# Side-chain substitutions in a nanobody against a PepSY domain-containing protein

The target, a PepSY domain-containing protein from Pseudomonadota: MKIRYIAVATAALLFTGAAVAGPQCTDAPQSEWMSQDTMKQNLDDQGYTIKKFKVTSGNCYEIYGMDKGGVKVEIYFNPVNGEVIKEERDD

The starting nanobody, numbered sequentially along its chain: QVQLVESGGGLVQSGDSLRLSCTASGRTSSILIMGWYRQAPGKRRELVADITVGGVAKYADSVKGRFTISRDNTKDTVYLQMNSLKPEDTAVYYCNAKQVLSRYDYWGKGTQVTVSS

Co-folded model of the target and the binder:
């Protein structure tokens, strides 16, 4: 005979930190990516100053630095073809 | 800077093959994509094929299965093998090179390909 305890499992909402921290650039395997040195050399040749260079969880090359005119930039690139996926400028 | 020099164009018959070459000189380590565009009289310049430094190729639908692009990074040279040529392939073929974030691409002077019926 009947006693039901309703265990409300408060799911601790594991908010799994699902704030997507940055863009997704490619699903291509890393064997198809240009080298980091090639990317850095390209940016140098264009007059960019690279302060930080990262590989992101979204499969991007991300830079922090300055453009040719000294404007602070954060840019995400597709590492396969060098396409700009996202750019933020501090102007 | 980068300079691009094409070779291999000419006059051929329908069904023939040609191989174009383009060699880059100058600051070639900065080149991410090399490729070929073409322009027929009265038409816009259109992509034929390009290839990344990593070897990933892309083709216009009109040339798939007939044209093959390849790249030798040790010679800074891109090749276009053109098989089963048709009169509609008649155009000036331009070598192209791209750098990341460049305002301008690099272009060769072009080489004429003429396919007679």
């Amino acid at each position: 005979m009947k006693i039901r305890y309703i265990a409300v499992a408060t799911a601790a909402l594991l908010f799994t930190g699902a704030a997507v921290a940055g863009p997704q650039c490619t699903d291509a395997p890393q064997s198809e990516w240009m080298s980091q040195d090639t990317m850095k050399q390209n940016l140098d040749d264009q007059g960019y100053t690279i302060k930080k260079f990262k590989v992101t969880s979204g499969n991007c090359y991300e830079i922090y630095g300055m453009d040719k005119g000294g404007v602070k930039v954060e840019i995400y690139f597709n590492p396969v073809n060098g396409e700009v996926i996202k750019e933020e400028r501090d102007d | 800077q980068v300079q691009l020099v094409e070779s291999g164009g000419g006059l051929v018959q329908s069904g023939d093959s040609l191989r174009l070459s383009c060699t880059a000189s100058g600051r070639t380590s900065s080149i991410l994509i090399m490729g070929w565009y073409r322009q027929a009289p009265g038409k816009r310049r259109e992509l034929v094929a390009d290839i990344t430094v990593g070897g990933v190729a892309k083709y216009a639908d009109s040339v798939k299965g007939r044209f093959t692009i390849s790249r030798d990074n040790t010679k800074d040279t891109v090749y276009l093998q053109m098989n089963s040529l048709k009169p509609e392939d008649t155009a000036v073929y331009y070598c192209n090179a791209k750098q990341v974030l460049s305002r301008y691409d690099y272009w060769g002077k072009g080489t004429q390909v003429t396919v007679s019926s």

All structures and binding effects described here were computed, and none was measured.

## 1. Binder position 32

The CDR1 substitution p.Leu32Met was predicted to leave binding essentially unchanged. Methionine, similarly sized and nonpolar, lay against target Met34 and Asn42 as leucine had, although binder Val100 lost a backbone hydrogen bond to Asn42. The starting design remained the current lead.

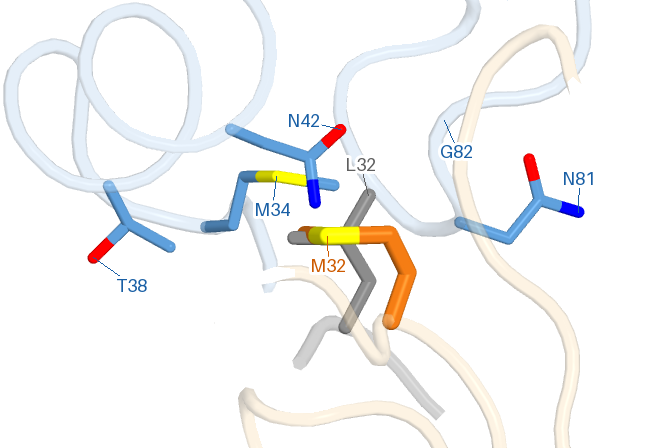
The p.Leu32Met substitution near target Met34 and Asn42, with the old side chain gray, the new one orange and target residues blue. These views use one predicted model apiece and draw its polar contacts as dashes; the description keeps to bonds found in a majority of the models.

## 2. Binder position 32

With p.Leu32Tyr, the nanobody was predicted to bind more weakly. No reliable bound arrangement emerged, so the cause was uncertain, but a rigid ring may have fitted poorly beside target Met34 and Asn42. Leucine stayed.

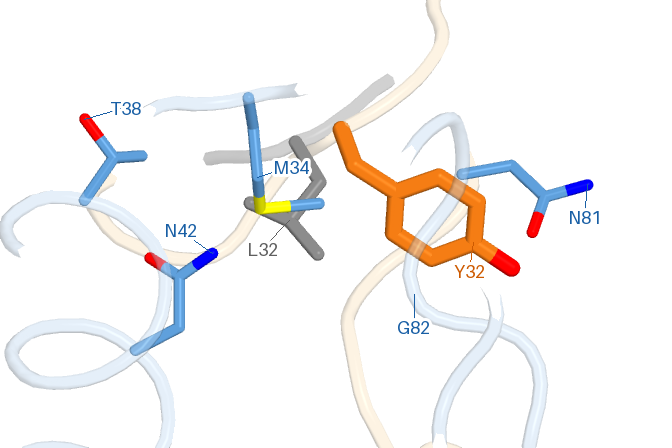
The p.Leu32Tyr substitution near target Met34, Thr38 and Asn42.

## 3. Binder positions 29 and 32

Together, p.Ser29Glu and p.Leu32Pro in CDR1 were computed to be strongly favorable, and this design became the current lead. Glu29 rested on target Gln41, which serine had only grazed. Pro32 preserved the contacts with target Met34 and Asn42, while binder Val100 lost touch with target Leu43. Proline may have stiffened the loop, but this comparison could not apportion the credit.

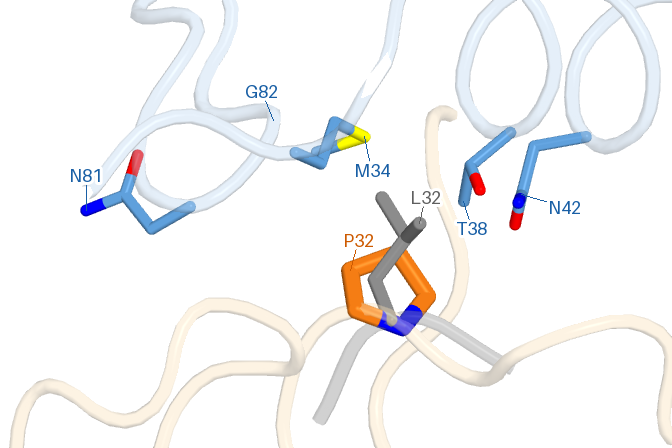
The p.Leu32Pro substitution near target Met34 and Asn42.

## 4. Binder position 100

In CDR3, p.Val100Thr was expected to hurt badly and was dropped. Valine had nestled against target Met39, Asn42 and Phe77, whereas the variant could not be placed with confidence. Threonine has nearly the same shape, which suggested that a hydroxyl was costly in this largely nonpolar site.

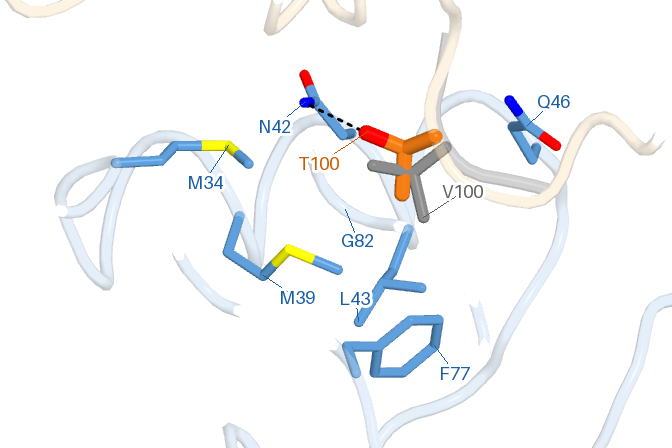
The p.Val100Thr substitution among target Met39, Asn42, Leu43 and Phe77.

## 5. Binder positions 33 and 101

A design combining p.Ile33Lys in CDR1 with p.Leu101Phe in CDR3 was predicted to bind far more weakly. Ile33 had touched target Asn81, and Leu101 had sat against target Leu43, Tyr48, Phe77 and Val84. The variant gave no dependable complex, and either the new charge or the larger ring could have been responsible. Neither was kept.

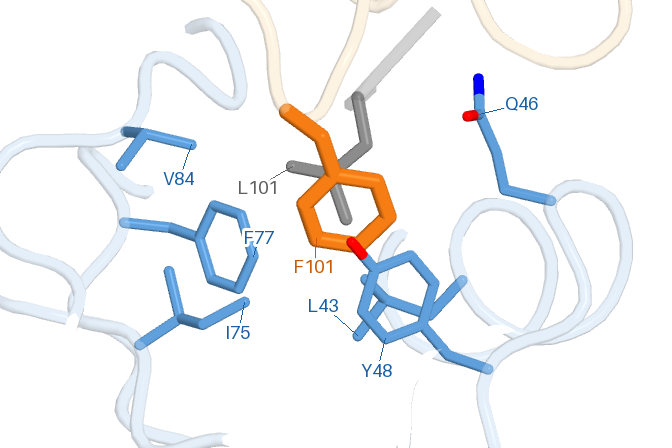
The p.Leu101Phe substitution among target Leu43, Tyr48, Phe77 and Val84.

## 6. Binder position 30

The CDR1 substitution p.Ser30Gln was expected to help and joined the current lead. Both residues merely brushed target Thr38 and Asn42, so the contacts did not explain the gain.

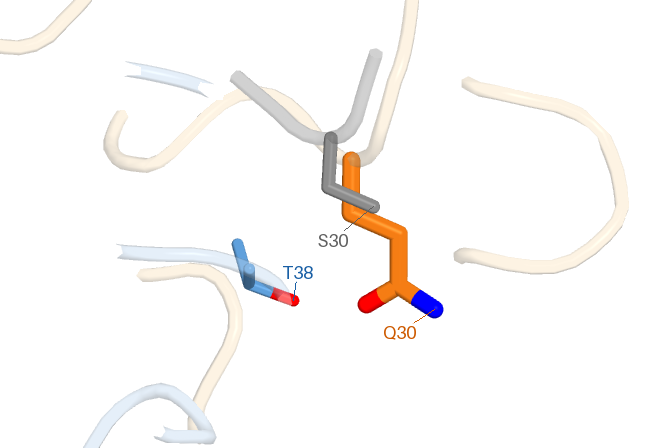
The p.Ser30Gln substitution near target Thr38.

## 7. Binder position 29

The reversion p.Glu29Ser was computed to be favorable and was carried forward. In the current lead, glutamate had only skimmed the target helix at Gln41, Asn42 and Asp45. Serine settled against Gln41 and hydrogen-bonded to Asp45, plausibly also relieving repulsion between two carboxylates. This pointed to Pro32 as the likely source of the gain in design 3.

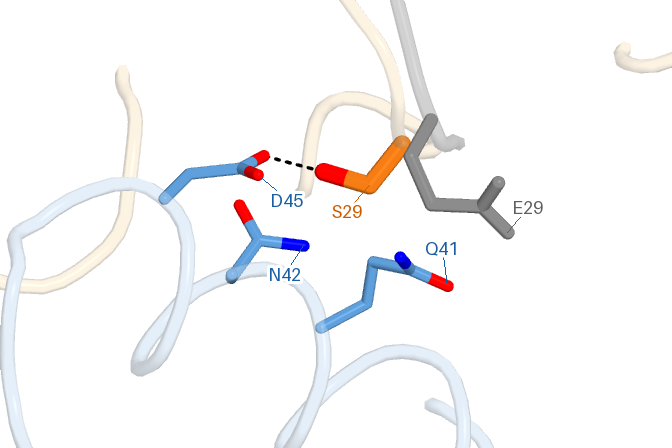
The p.Glu29Ser substitution beside target Gln41, Asn42 and Asp45.

## 8. Binder position 100

Much weaker binding was predicted for p.Val100Ala, and valine was retained. Alanine still met target Met39 and Asn42 but no longer reached Leu43 or Phe77. Removing two methyl groups probably left the hydrophobic site underfilled.

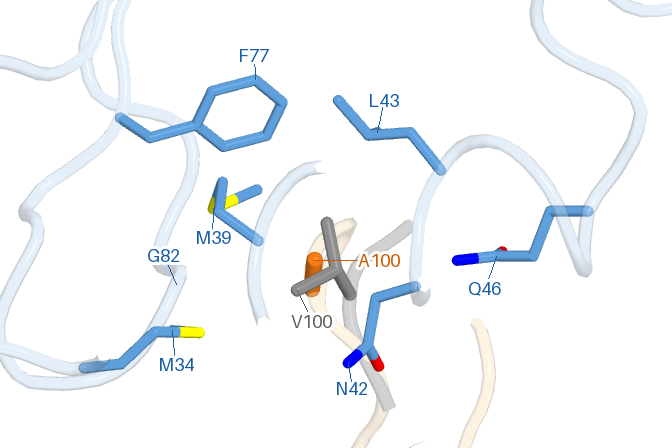
The p.Val100Ala substitution among target Met39, Asn42, Leu43 and Phe77.

## 9. Binder position 29

The substitution p.Ser29Ala was expected neither to help nor to hurt appreciably. Alanine lay against target Gln41 and Asn42 and bonded to Asp45 through its backbone, while binder Leu101 lost contact with target Val84. The hydroxyl thus seemed dispensable in a small, uncharged residue. The current lead kept serine.

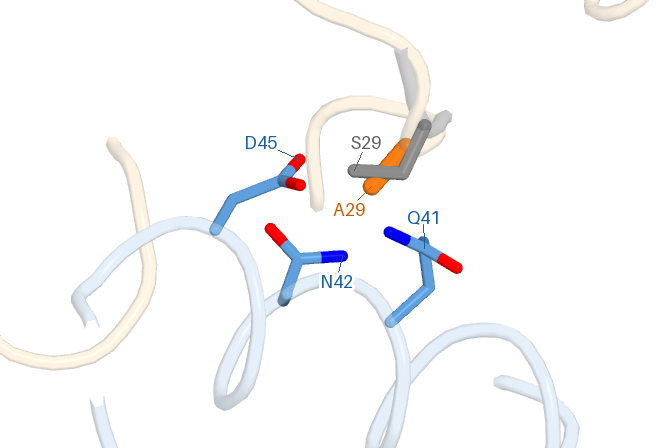
The p.Ser29Ala substitution beside target Gln41, Asn42 and Asp45.

## 10. Binder position 56

In CDR2, p.Val56Tyr was computed to be unfavorable and was set aside. Valine had touched both Glu32 and Val80 of the target, but tyrosine retained only Val80, perhaps because its ring was too large to lie against both. A new hydrogen bond from binder Ser29 to the backbone of target Gln41 evidently did not compensate.

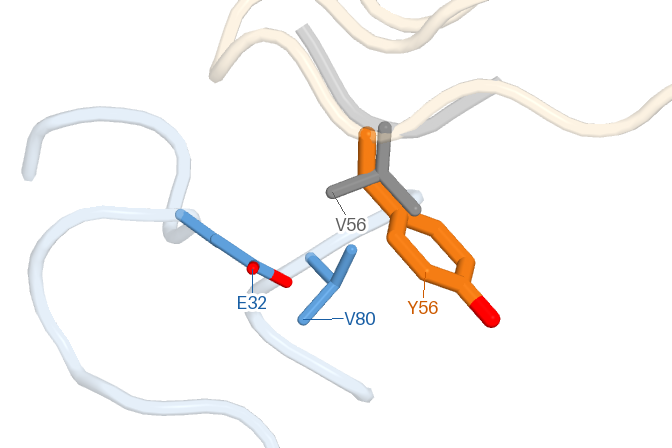
The p.Val56Tyr substitution beside target Glu32 and Val80.

## 11. Binder positions 32 and 54

Pairing p.Pro32Phe in CDR1 with p.Gly54Ser in CDR2 was expected to hurt severely, and both were discarded. Proline had rested on target Met34 and Asn42, with glycine at the fringe of target Ser31 and Glu32. No trustworthy arrangement was found for the variant. The result echoed that of tyrosine at position 32, although losing glycine's backbone freedom might also have mattered.

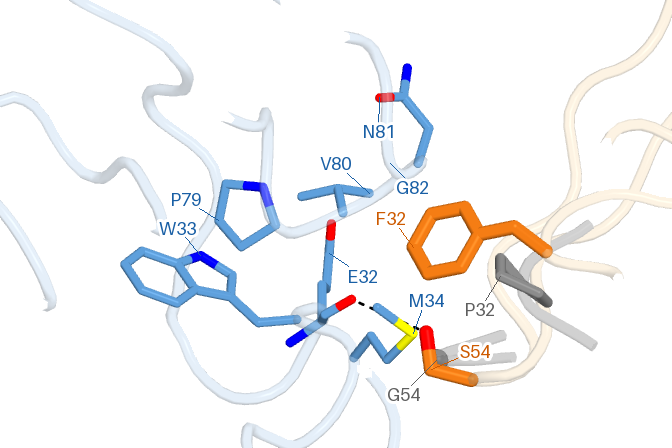
The p.Pro32Phe and p.Gly54Ser substitutions near target Glu32, Met34 and Asn81.

## 12. Binder positions 33 and 102

The design carrying p.Ile33Phe in CDR1 and p.Ser102Gly in CDR3 was predicted to bind much more weakly and was not adopted. Phenylalanine preserved the contact with target Asn81, while glycine gave up serine's faint touch on target Gln46. Binder Val100 and Leu101 even gained backbone hydrogen bonds to target Gln46 and Gly82, respectively. The contacts did not account for so large a loss, and neither substitution could be singled out.

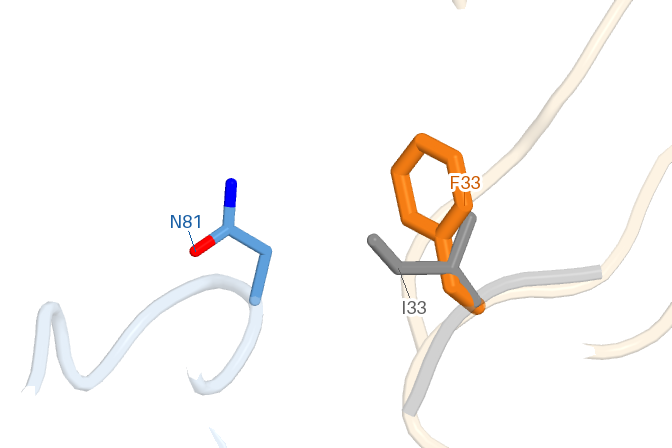
The p.Ile33Phe substitution beside target Asn81.

## 13. Binder position 52

Tighter binding was predicted for p.Thr52Arg in CDR2, which entered the current lead. Threonine had scarcely reached target Val80 and Asn81, whereas arginine lay along target Glu32 and formed a salt bridge with it. That charge pairing was the likeliest reason for the gain.

The rest of the interface shifted too. Binder Ser29, Pro32 and Ile33 picked up target Asn42, Asn81 and Val80, respectively, while Pro32 lost Asn42, Val100 lost Phe77 and Leu101 lost Val84.

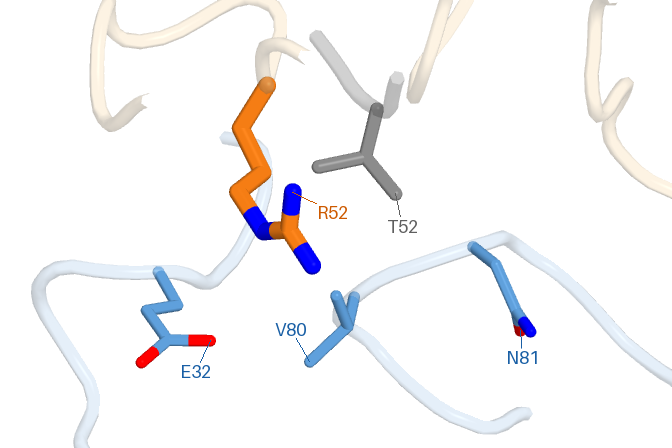
The p.Thr52Arg substitution near target Glu32, Val80 and Asn81.

## 14. Binder position 29

The substitution p.Ser29Phe was computed to be unfavorable, so serine stayed. The ring leaned on target Asp45 and Gln46, replacing serine's contact with Asn42 and its hydrogen bond to Asp45. In CDR2, Lys58 gained contact with target Glu32 and Val53 lost target Met34. Since alanine had been tolerated, bulk against this polar helix seemed a likelier cause than the missing hydroxyl.

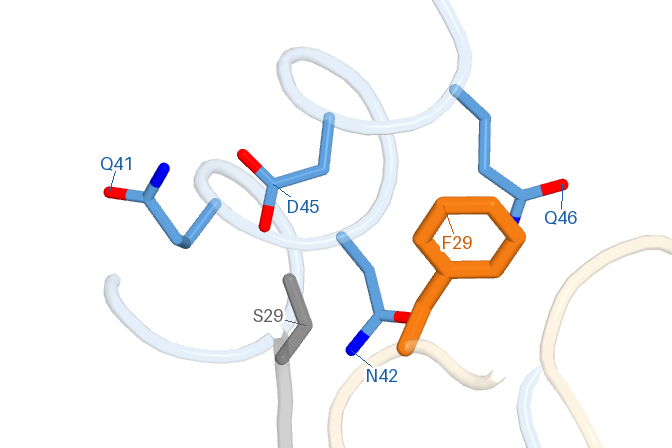
The p.Ser29Phe substitution beside target Asn42, Asp45 and Gln46.

## 15. Binder position 56

With p.Val56Lys, binding was predicted to be weaker, and the current lead stood. Lysine hydrogen-bonded to target Ser31 but gave up valine's contact with target Glu32, forming no salt bridge in return. Binder Arg52 no longer lay against Glu32, Val53 lost target Met34, and CDR1 rearranged its contacts along the target helix. As with tyrosine, a longer side chain apparently fitted less well than compact valine.

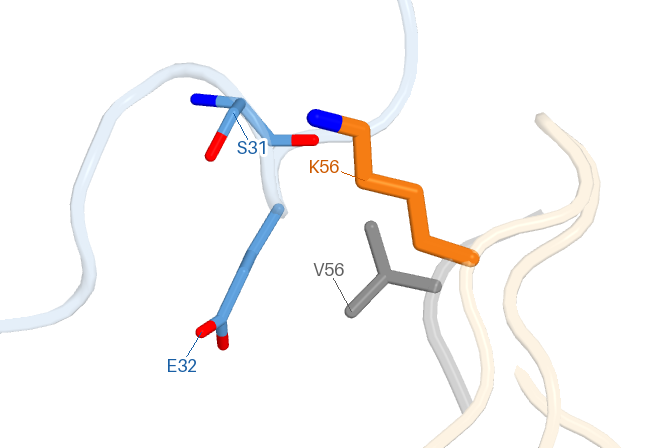
The p.Val56Lys substitution beside target Ser31 and Glu32.

## 16. Binder position 100

Tested again, now alongside Arg52, p.Val100Ala was expected to hurt greatly and was rejected. Valine had contacted target Met34, Met39, Asn42 and Gly82, with a backbone hydrogen bond to Gln46. The alanine variant yielded no convincing complex, suggesting that the added salt bridge could not make up for an underfilled site.

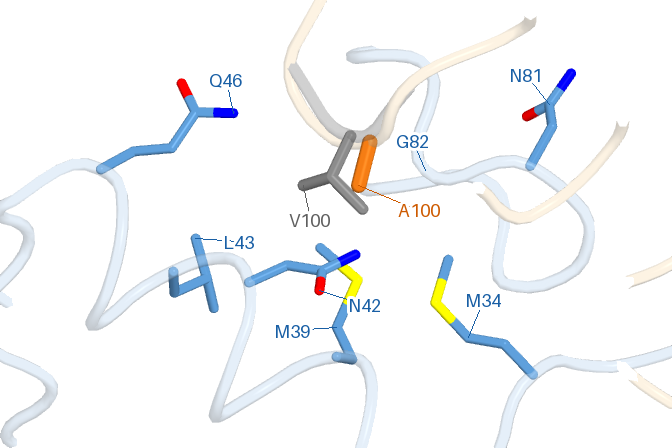
The p.Val100Ala substitution among target Met34, Met39, Asn42, Gln46 and Gly82.

## What the predictions favored

Design 13 was the best overall, carrying p.Ser30Gln, p.Leu32Pro and p.Thr52Arg. Its interface was modelled with confidence, and it was predicted to bind far more tightly than the starting nanobody.

Its sequence: QVQLVESGGGLVQSGDSLRLSCTASGRTSQIPIMGWYRQAPGKRRELVADIRVGGVAKYADSVKGRFTISRDNTKDTVYLQMNSLKPEDTAVYYCNAKQVLSRYDYWGKGTQVTVSS

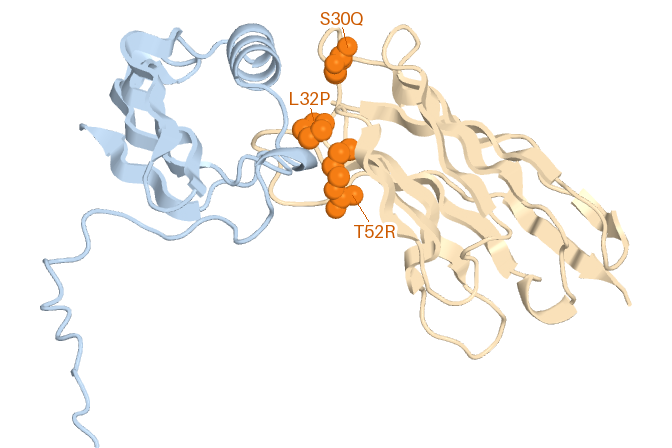
The final complex, with the target pale blue, the binder pale orange and side chains that differ from the start shown as orange spheres.

The predictions favored aliphatic CDR3 residues on the target's hydrophobic patch. Binder Val100, against target Met34, Met39, Asn42 and Gly82, tolerated neither the smaller alanine nor the polar threonine. Binder Leu101 covered target Leu43, Gln46, Tyr48 and Phe77, though it was never varied alone.

In CDR1, the predictions favored serine or alanine at position 29 beside target Asp45, glutamine at 30, and proline at 32 against target Met34 and Asn81. Ile33, also never varied alone, lay on target Val80 and Asn81. In CDR2, they favored a long, positively charged arginine at 52, which joined binder Lys58 in pairing with target Glu32, and a compact valine at 56.

The choices to avoid, on these predictions, were aromatic rings at binder positions 29, 32 and 56, an acidic residue at 29, lysine at 56, and a smaller or more polar side chain at 100.